# Minibinder variants against a putative (iso)eugenol O-methyltransferase

The target was a putative (iso)eugenol O-methyltransferase from Pentapetalae.

Target sequence: MADAKHAAVELLQAQAHIWNHMFNFINSMSLKSAIQLGIPDAIHSHGRPISLSQLIAALPVHPAKARCIPRLMRILVHSGFFANAKIKGNDEEEGFVLTSASKLLLKDSPLSVTPFLLAMLDPLKLL

Starting binder sequence: SNYDADFDEVDDLIDQIQDLRAEVENGDADDPMETLAEINRLQGQFVIATKKFVAKLEEDGAMDVLIDLDSKMFDDMQSD

This is the structural model for those sequences.
Amino acid sequence: MADAKHAAVELLQAQAHIWNHMFNFINSMSLKSAIQLGIPDAIHSHGRPISLSQLIAALPVHPAKARCIPRLMRILVHSGFFANAKIKGNDEEEGFVLTSASKLLLKDSPLSVTPFLLAMLDPLKLL
Amino acid sequence: SNYDADFDEVDDLIDQIQDLRAEVENGDADDPMETLAEINRLQGQFVIATKKFVAKLEEDGAMDVLIDLDSKMFDDMQSD
């Protein structure tokens, strides 16, 4: 009885793992949105850890839709495209910084992969 | 909004999947292998609904709605 339940839970977890991996394309579309909003470049231009409110103020997002930004950043921090860091002079507040991955998404970087990512995630551009 | 029906379809599928998952985890499923098979069928319907919704959102340029969908899926996959 306990062994059968344990085996079923293991199969459930394995099934979920496969489906979650297959749904990574939605996370890729969220990354595309971050690039189109200019998030990597906004963080770079700030020059230090950027607070959520500072980031929202720097982005071309209507205030009525700005609640999507903390949701987007949570996903992309989990995915390793951005990271949290302490804001200098405020040990209790964290801001966002680039990672090695998002540094490759800066528009003006000679190593930028942004054109290839946008082409892959925008099939109309490839047609 | 223009997307309420699309979100309702996705939410309903997620709810059904999570209810069945809870049955297996709690030992309440009469036939856990049949329950896993039903979860897989619902996941197939979920893929179809989600791909259609994402295609619509891309065509409409509804970036905020796409982020909301991704955040919902992230929450549902990370919770429990």

All structures and binding effects described here were computed, and none was measured.

## Helix 2 and the C-terminal region

The predicted affinity conferred by F46L exceeded that of the starting design. On binder helix 2, both the old phenylalanine and the new leucine lay against target F23. Elsewhere, binder I39 reached target Q15 and binder E58 reached target P123. The smaller side chain may have let the helix settle more closely while keeping a hydrophobic partner for the target's ring. F46L was carried forward.

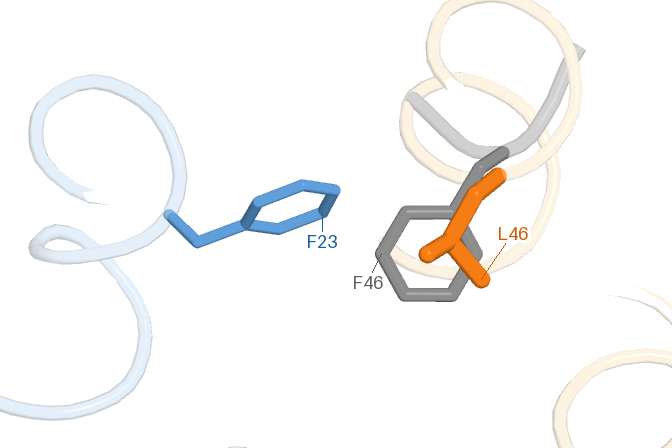
F46L beside target F23, with the old side chain in gray, the new one in orange and the target residue in blue. These views use one predicted model apiece and draw its polar contacts as dashes; the text goes by what most predictions agree on, which may be fewer bonds.

With D80Q on the binder, predicted binding was far down against the best design so far. D80, in the loop at the binder's C-terminus, had made no stable contact with the target, yet the mutant could not be placed on the target reliably. The replacement removed a negative charge, but the contacts did not explain so large an effect. It was not kept.

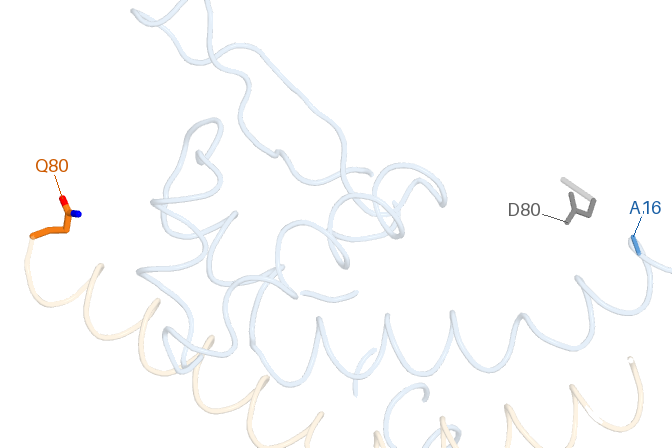
D80Q near target A16, with the mutant laid onto the earlier design's pose.

Compared with the best design so far, the D68E mutant was predicted to be the stronger binder. D68 on binder helix 3 had formed a salt bridge with target R71, whereas the longer glutamate only grazed that arginine. This suggested that the salt bridge was dispensable, although the reason for the gain was unclear. D68E was retained.

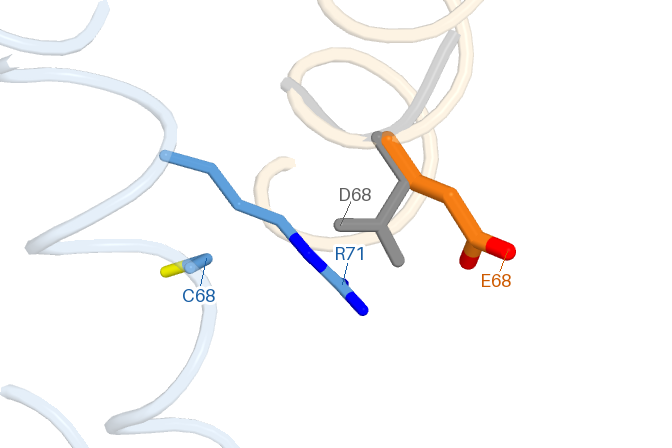
D68E with target C68 and R71.

The modelled affinity conferred by V47F far exceeded that of the best design so far. The valine on binder helix 2 had touched target W19 and F23, and the phenylalanine kept both while extending to target M22 and F25. Binder K51 also met target L127 and binder D70 gained a hydrogen bond to target N27, while binder F74 left target I75. The ring probably covered an aromatic, hydrophobic patch too broad for valine. V47F joined F46L and D68E.

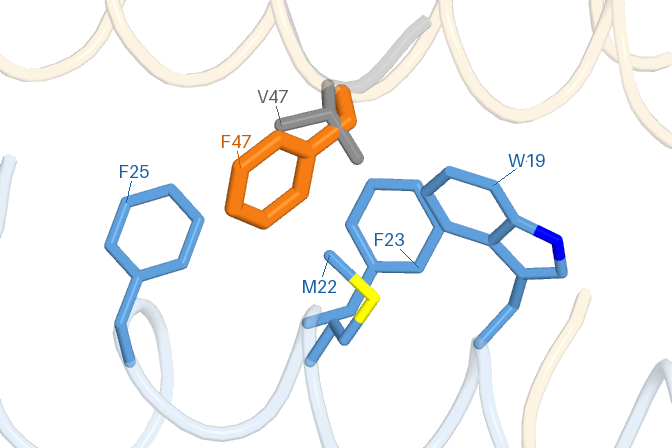
V47F among target W19, M22, F23 and F25.

## Helices 2 and 3 along the middle of the interface

With Q43Y/S71D on the binder, computed binding was about level with the best design so far. On helix 2, binder Q43 had rested on target W19, and the tyrosine added target Q15 and F23. On helix 3, binder D71 exchanged the serine's hydrogen bond to target R74 for a salt bridge and leaned on target R71. The added contacts brought no clear net benefit, and the pair was dropped.

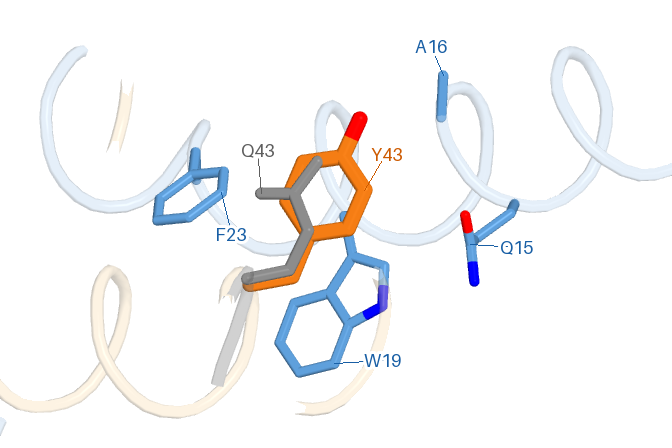
Q43Y with target Q15, A16, W19 and F23.

The V54Q mutant was expected to bind about as well as the best design so far. Like the valine, the glutamine on binder helix 2 lay against target F25. Nearby, binder T50 traded target I26 for F25, and binder K51 lost target L127. The methylene groups of glutamine may have stood in for the small hydrophobic side chain. V54 stayed.

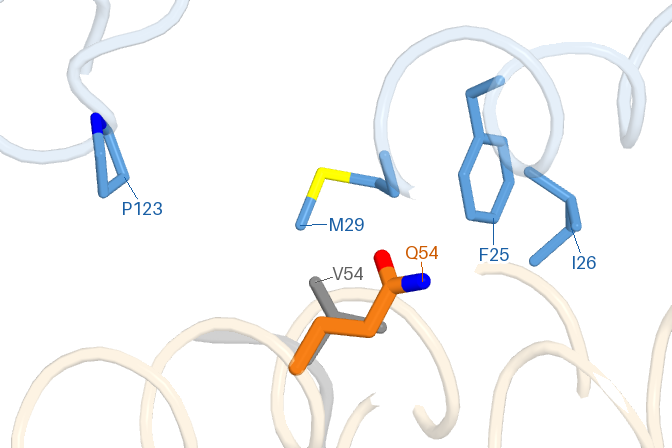
V54Q with target F25, I26, M29 and P123.

The predicted affinity conferred by L66Q fell far short of that of the best design so far. L66 on binder helix 3 had nestled against target M29, but the glutamine found no lasting partner and the binder shifted. Binder F47 and K51 came off target F25, while binder F7 met target R71 and binder D11 paired with target R74. The hydrophobic leucine probably helped to hold the original pose, and it was kept.

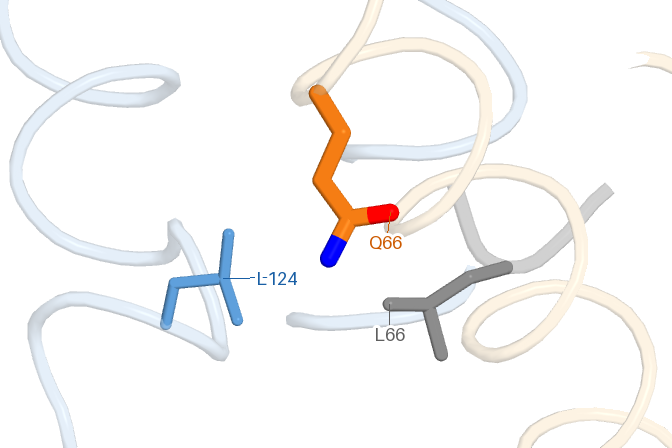
L66Q and target L124, with the old binder laid onto the new pose.

Q43L/T50L on the binder sent modelled binding sharply down relative to the best design so far. On helix 2, binder L43 added target Q15 and F23 to the glutamine's contact with W19, and binder L50 touched target F23 and I26 as the threonine had. The pose moved, however, again separating binder F47 and K51 from target F25. Extra bulk at position 50 may have displaced the helix, but neither replacement was tested alone. Both were discarded.

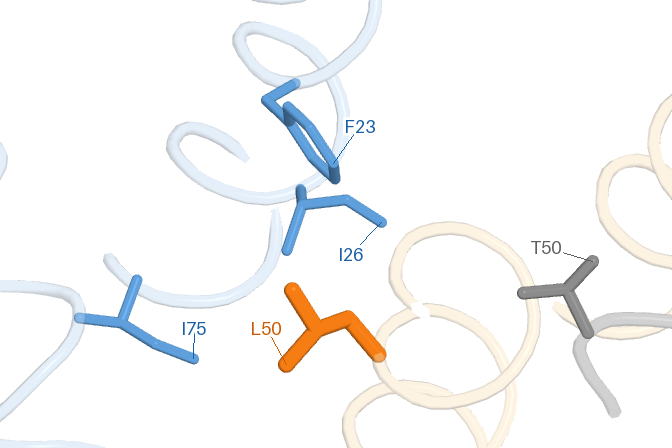
T50L with target F23, I26 and I75, the old binder laid onto the new pose.

Against the best design so far, the E58Q mutant was predicted to be a similarly good binder. E58 on binder helix 2 had formed a salt bridge with target K32 and touched target M29 and P123. The neutral glutamine kept only P123, while binder S71 picked up target R71. The charge pair seemed to contribute little, as is common where water competes for both partners. E58 remained.

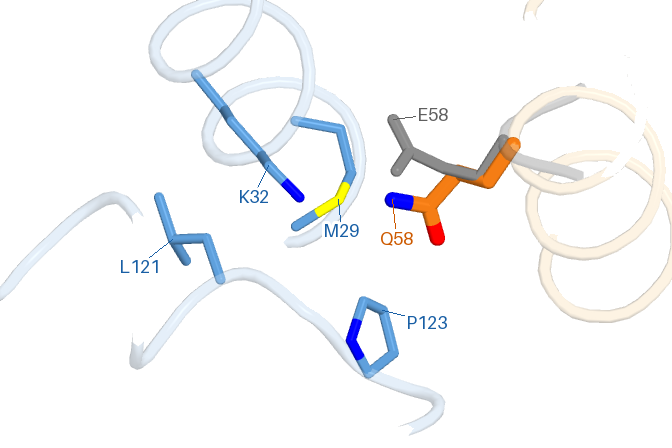
E58Q with target M29, K32, L121 and P123.

The computed affinity conferred by D70M roughly equalled that of the best design so far. D70 on binder helix 3 had hydrogen-bonded to target N27 and S30 and touched target I26 and I75. Methionine gave up the hydrogen bonds and lay along target I26, M29 and S30. Nonpolar packing apparently made up for the polar interactions, suggesting a site that accepted either chemistry. D70M was not adopted.

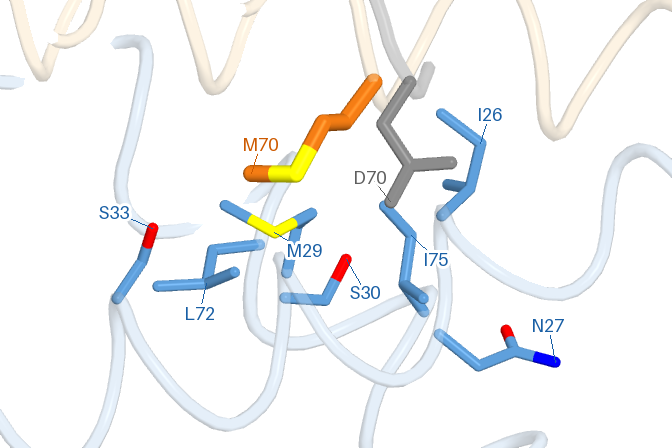
D70M among target I26, N27, M29, S30, S33, L72 and I75.

## Around the target's N-terminal helical stretch

With Q78M on the binder, predicted binding was essentially flat against the best design so far. Q78, near the end of binder helix 3, had only brushed target N20 and N24. Methionine made fuller contact with target N20 and F23, and binder F74 regained target I75, while binder K51 lost target L127. Packing at this edge of the interface seemed to matter little, and Q78 stayed.

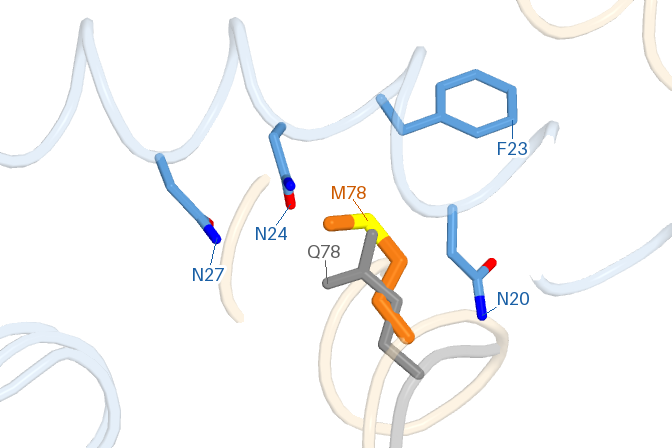
Q78M with target N20, F23, N24 and N27.

The E25A mutant was modelled as about equal in binding to the best design so far. E25 on binder helix 1 had leaned on target L12, whereas alanine only skimmed target K5, V9 and L12. Since most of the side chain could go without a clear cost, it probably carried little of the interface. The replacement was not carried forward.

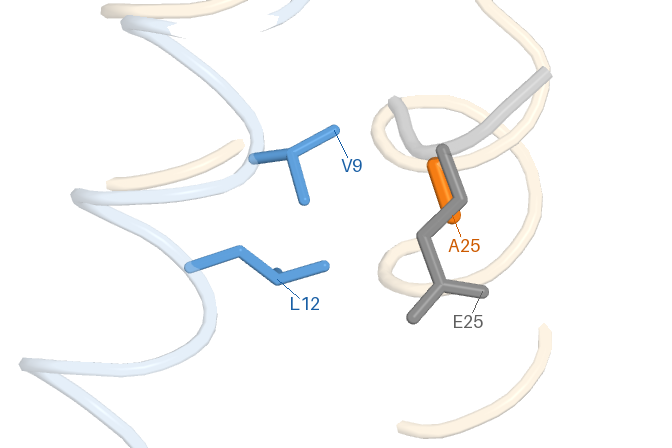
E25A beside target V9 and L12.

The expected affinity conferred by I39F about matched that of the best design so far. The isoleucine on binder helix 2 had contacted target Q15, and the phenylalanine spread to target L12 and A16 as well. However, binder N40 no longer rested against target W19, nor binder K51 against target L127. These gains and losses may have cancelled. I39 was kept.

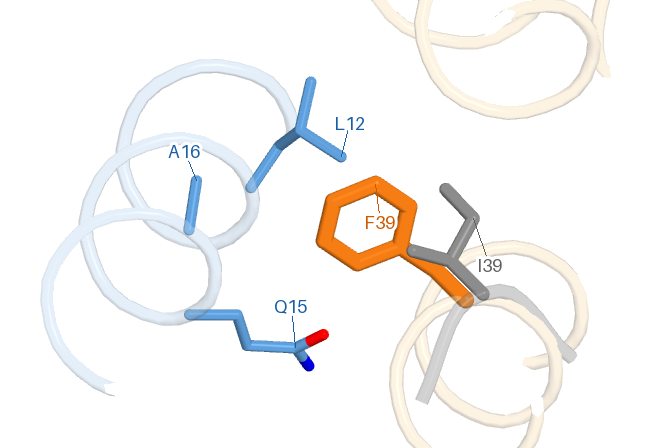
I39F with target L12, Q15 and A16.

With L36E/I39T on the binder, computed binding dropped far below that of the best design so far, and no dependable pose emerged. On helix 2, binder L36 had sat against target L11 and L12 and made a backbone hydrogen bond with target Q15, which binder I39 also touched. A carboxylate facing leucines was a plausible cause, but the smaller, more polar threonine could also have contributed. Neither replacement was retained.

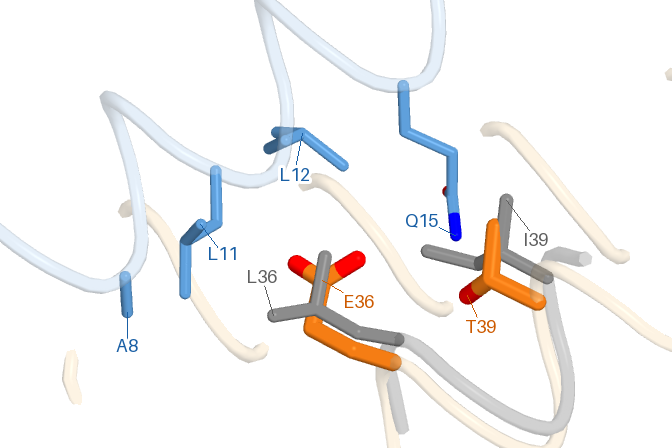
L36E/I39T with target A8, L11, L12 and Q15, the mutant laid onto the earlier design's pose.

## The contact face of helix 3

Relative to the best design so far, the D64L mutant was predicted to be a much weaker binder. D64 on binder helix 3 had lain against target K65 and C68, but leucine kept only K65. The binder shifted, losing packing between its N40 and target W19 and between its E58 and target P123. A branched, wholly nonpolar side chain may have been a poor fit beside the lysine. D64 remained.

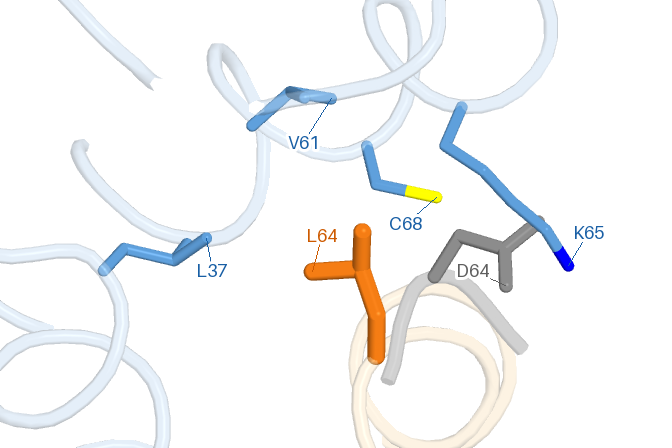
D64L with target L37, V61, K65 and C68.

The modelled affinity conferred by D70F/D80Q exceeded that of the best design so far. Binder F70 replaced the aspartate's hydrogen bonds to target N27 and S30 with packing against target I26, M29 and S30. Binder Q80 lightly touched target A16, where the aspartate had lacked a stable partner. Among other changes, binder M63 gained target Q36 and binder I67 gained target S33, while binder T50 lost target I26.

Methionine at position 70 had reached the same residues without a gain, so the rigid ring may have filled the site better. However, D70F was never tested alone, and D80Q alone had fared far worse in an earlier design, so the credit belonged to the pair. Both were carried forward.

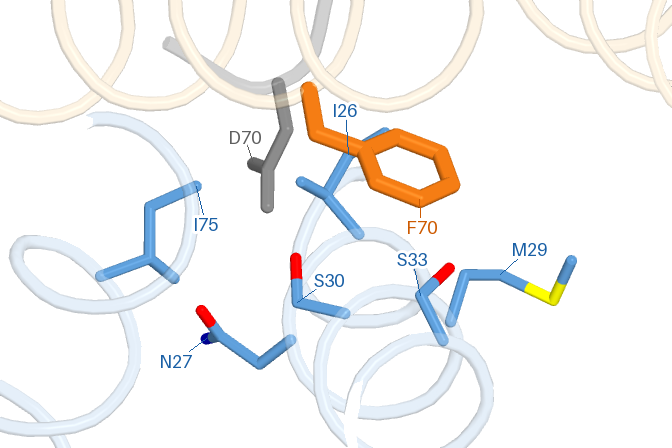
D70F among target I26, N27, M29, S30, S33 and I75.

D64H on the binder left predicted binding about unchanged from the best design so far. Histidine preserved the aspartate's contacts with target K65 and C68, while binder E58 gained target P123 and binder I67 lost target R71. Taken with D64L, which was made in an earlier design, this suggested that polarity or contact with target C68 mattered more than negative charge. D64H was not kept.

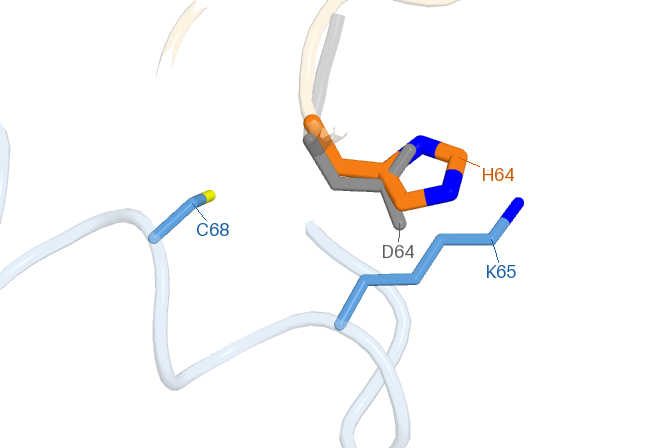
D64H beside target K65 and C68.

Compared with the best design so far, the S71D mutant was expected to bind about equally well. S71 on binder helix 3 had touched target R71 and hydrogen-bonded to target R74, and the aspartate formed salt bridges with both arginines. The cost of stripping water from the charges may have offset their attraction, consistent with the level result for Q43Y/S71D. The serine stayed.

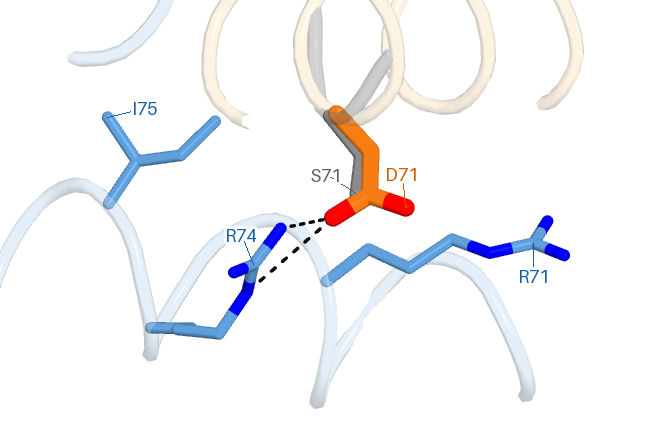
S71D with target R71, R74 and I75.

## The whole interface

The best design overall carried F46L/V47F/D68E/D70F/D80Q. It was predicted to bind far better than the starting design, and its interface was modelled with confidence.

Final binder sequence: SNYDADFDEVDDLIDQIQDLRAEVENGDADDPMETLAEINRLQGQLFIATKKFVAKLEEDGAMDVLIELFSKMFDDMQSQ

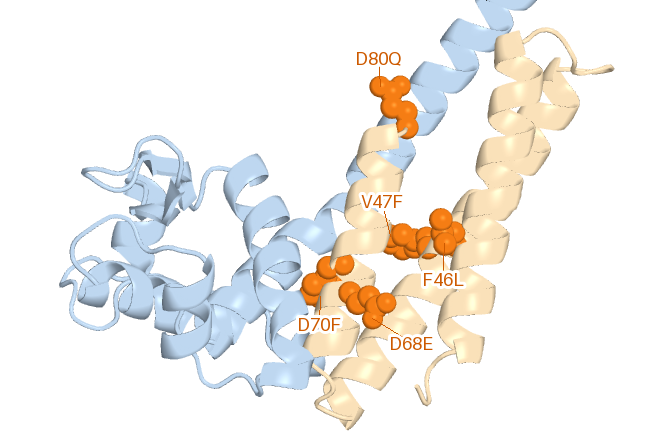
The final complex, with the target in pale blue, the binder in pale orange and the side chains that differ from the start as orange spheres.

The predictions favored a largely hydrophobic binding face. On binder helix 2, that meant an aromatic ring at position 47 across target W19, M22, F23 and F25, with leucine preferred to phenylalanine at 46. On helix 3, they favored glutamate over aspartate at 68, and phenylalanine at 70 against target I26, M29 and S30 when paired with Q80 in the tail. Binder L36 covered target L11 and L12, while binder I67 and F74, which were never varied, covered the stretch from target C68 to H78. Binder position 64 accepted a polar side chain, either aspartate or histidine.

The predictions disfavored leucine at binder position 64 and glutamine at 66, although L66 was no longer a steady contact in the final design. They also disfavored Q43L/T50L, L36E/I39T and D80Q on its own. Every large predicted loss came with a shifted or uncertain pose, whereas extra salt bridges at binder position 71 and extra packing at 39 or 78 made little difference. Overall, the predictions favored fitting nonpolar side chains to the target surface from W19 to S30 while leaving the binder's helices in place.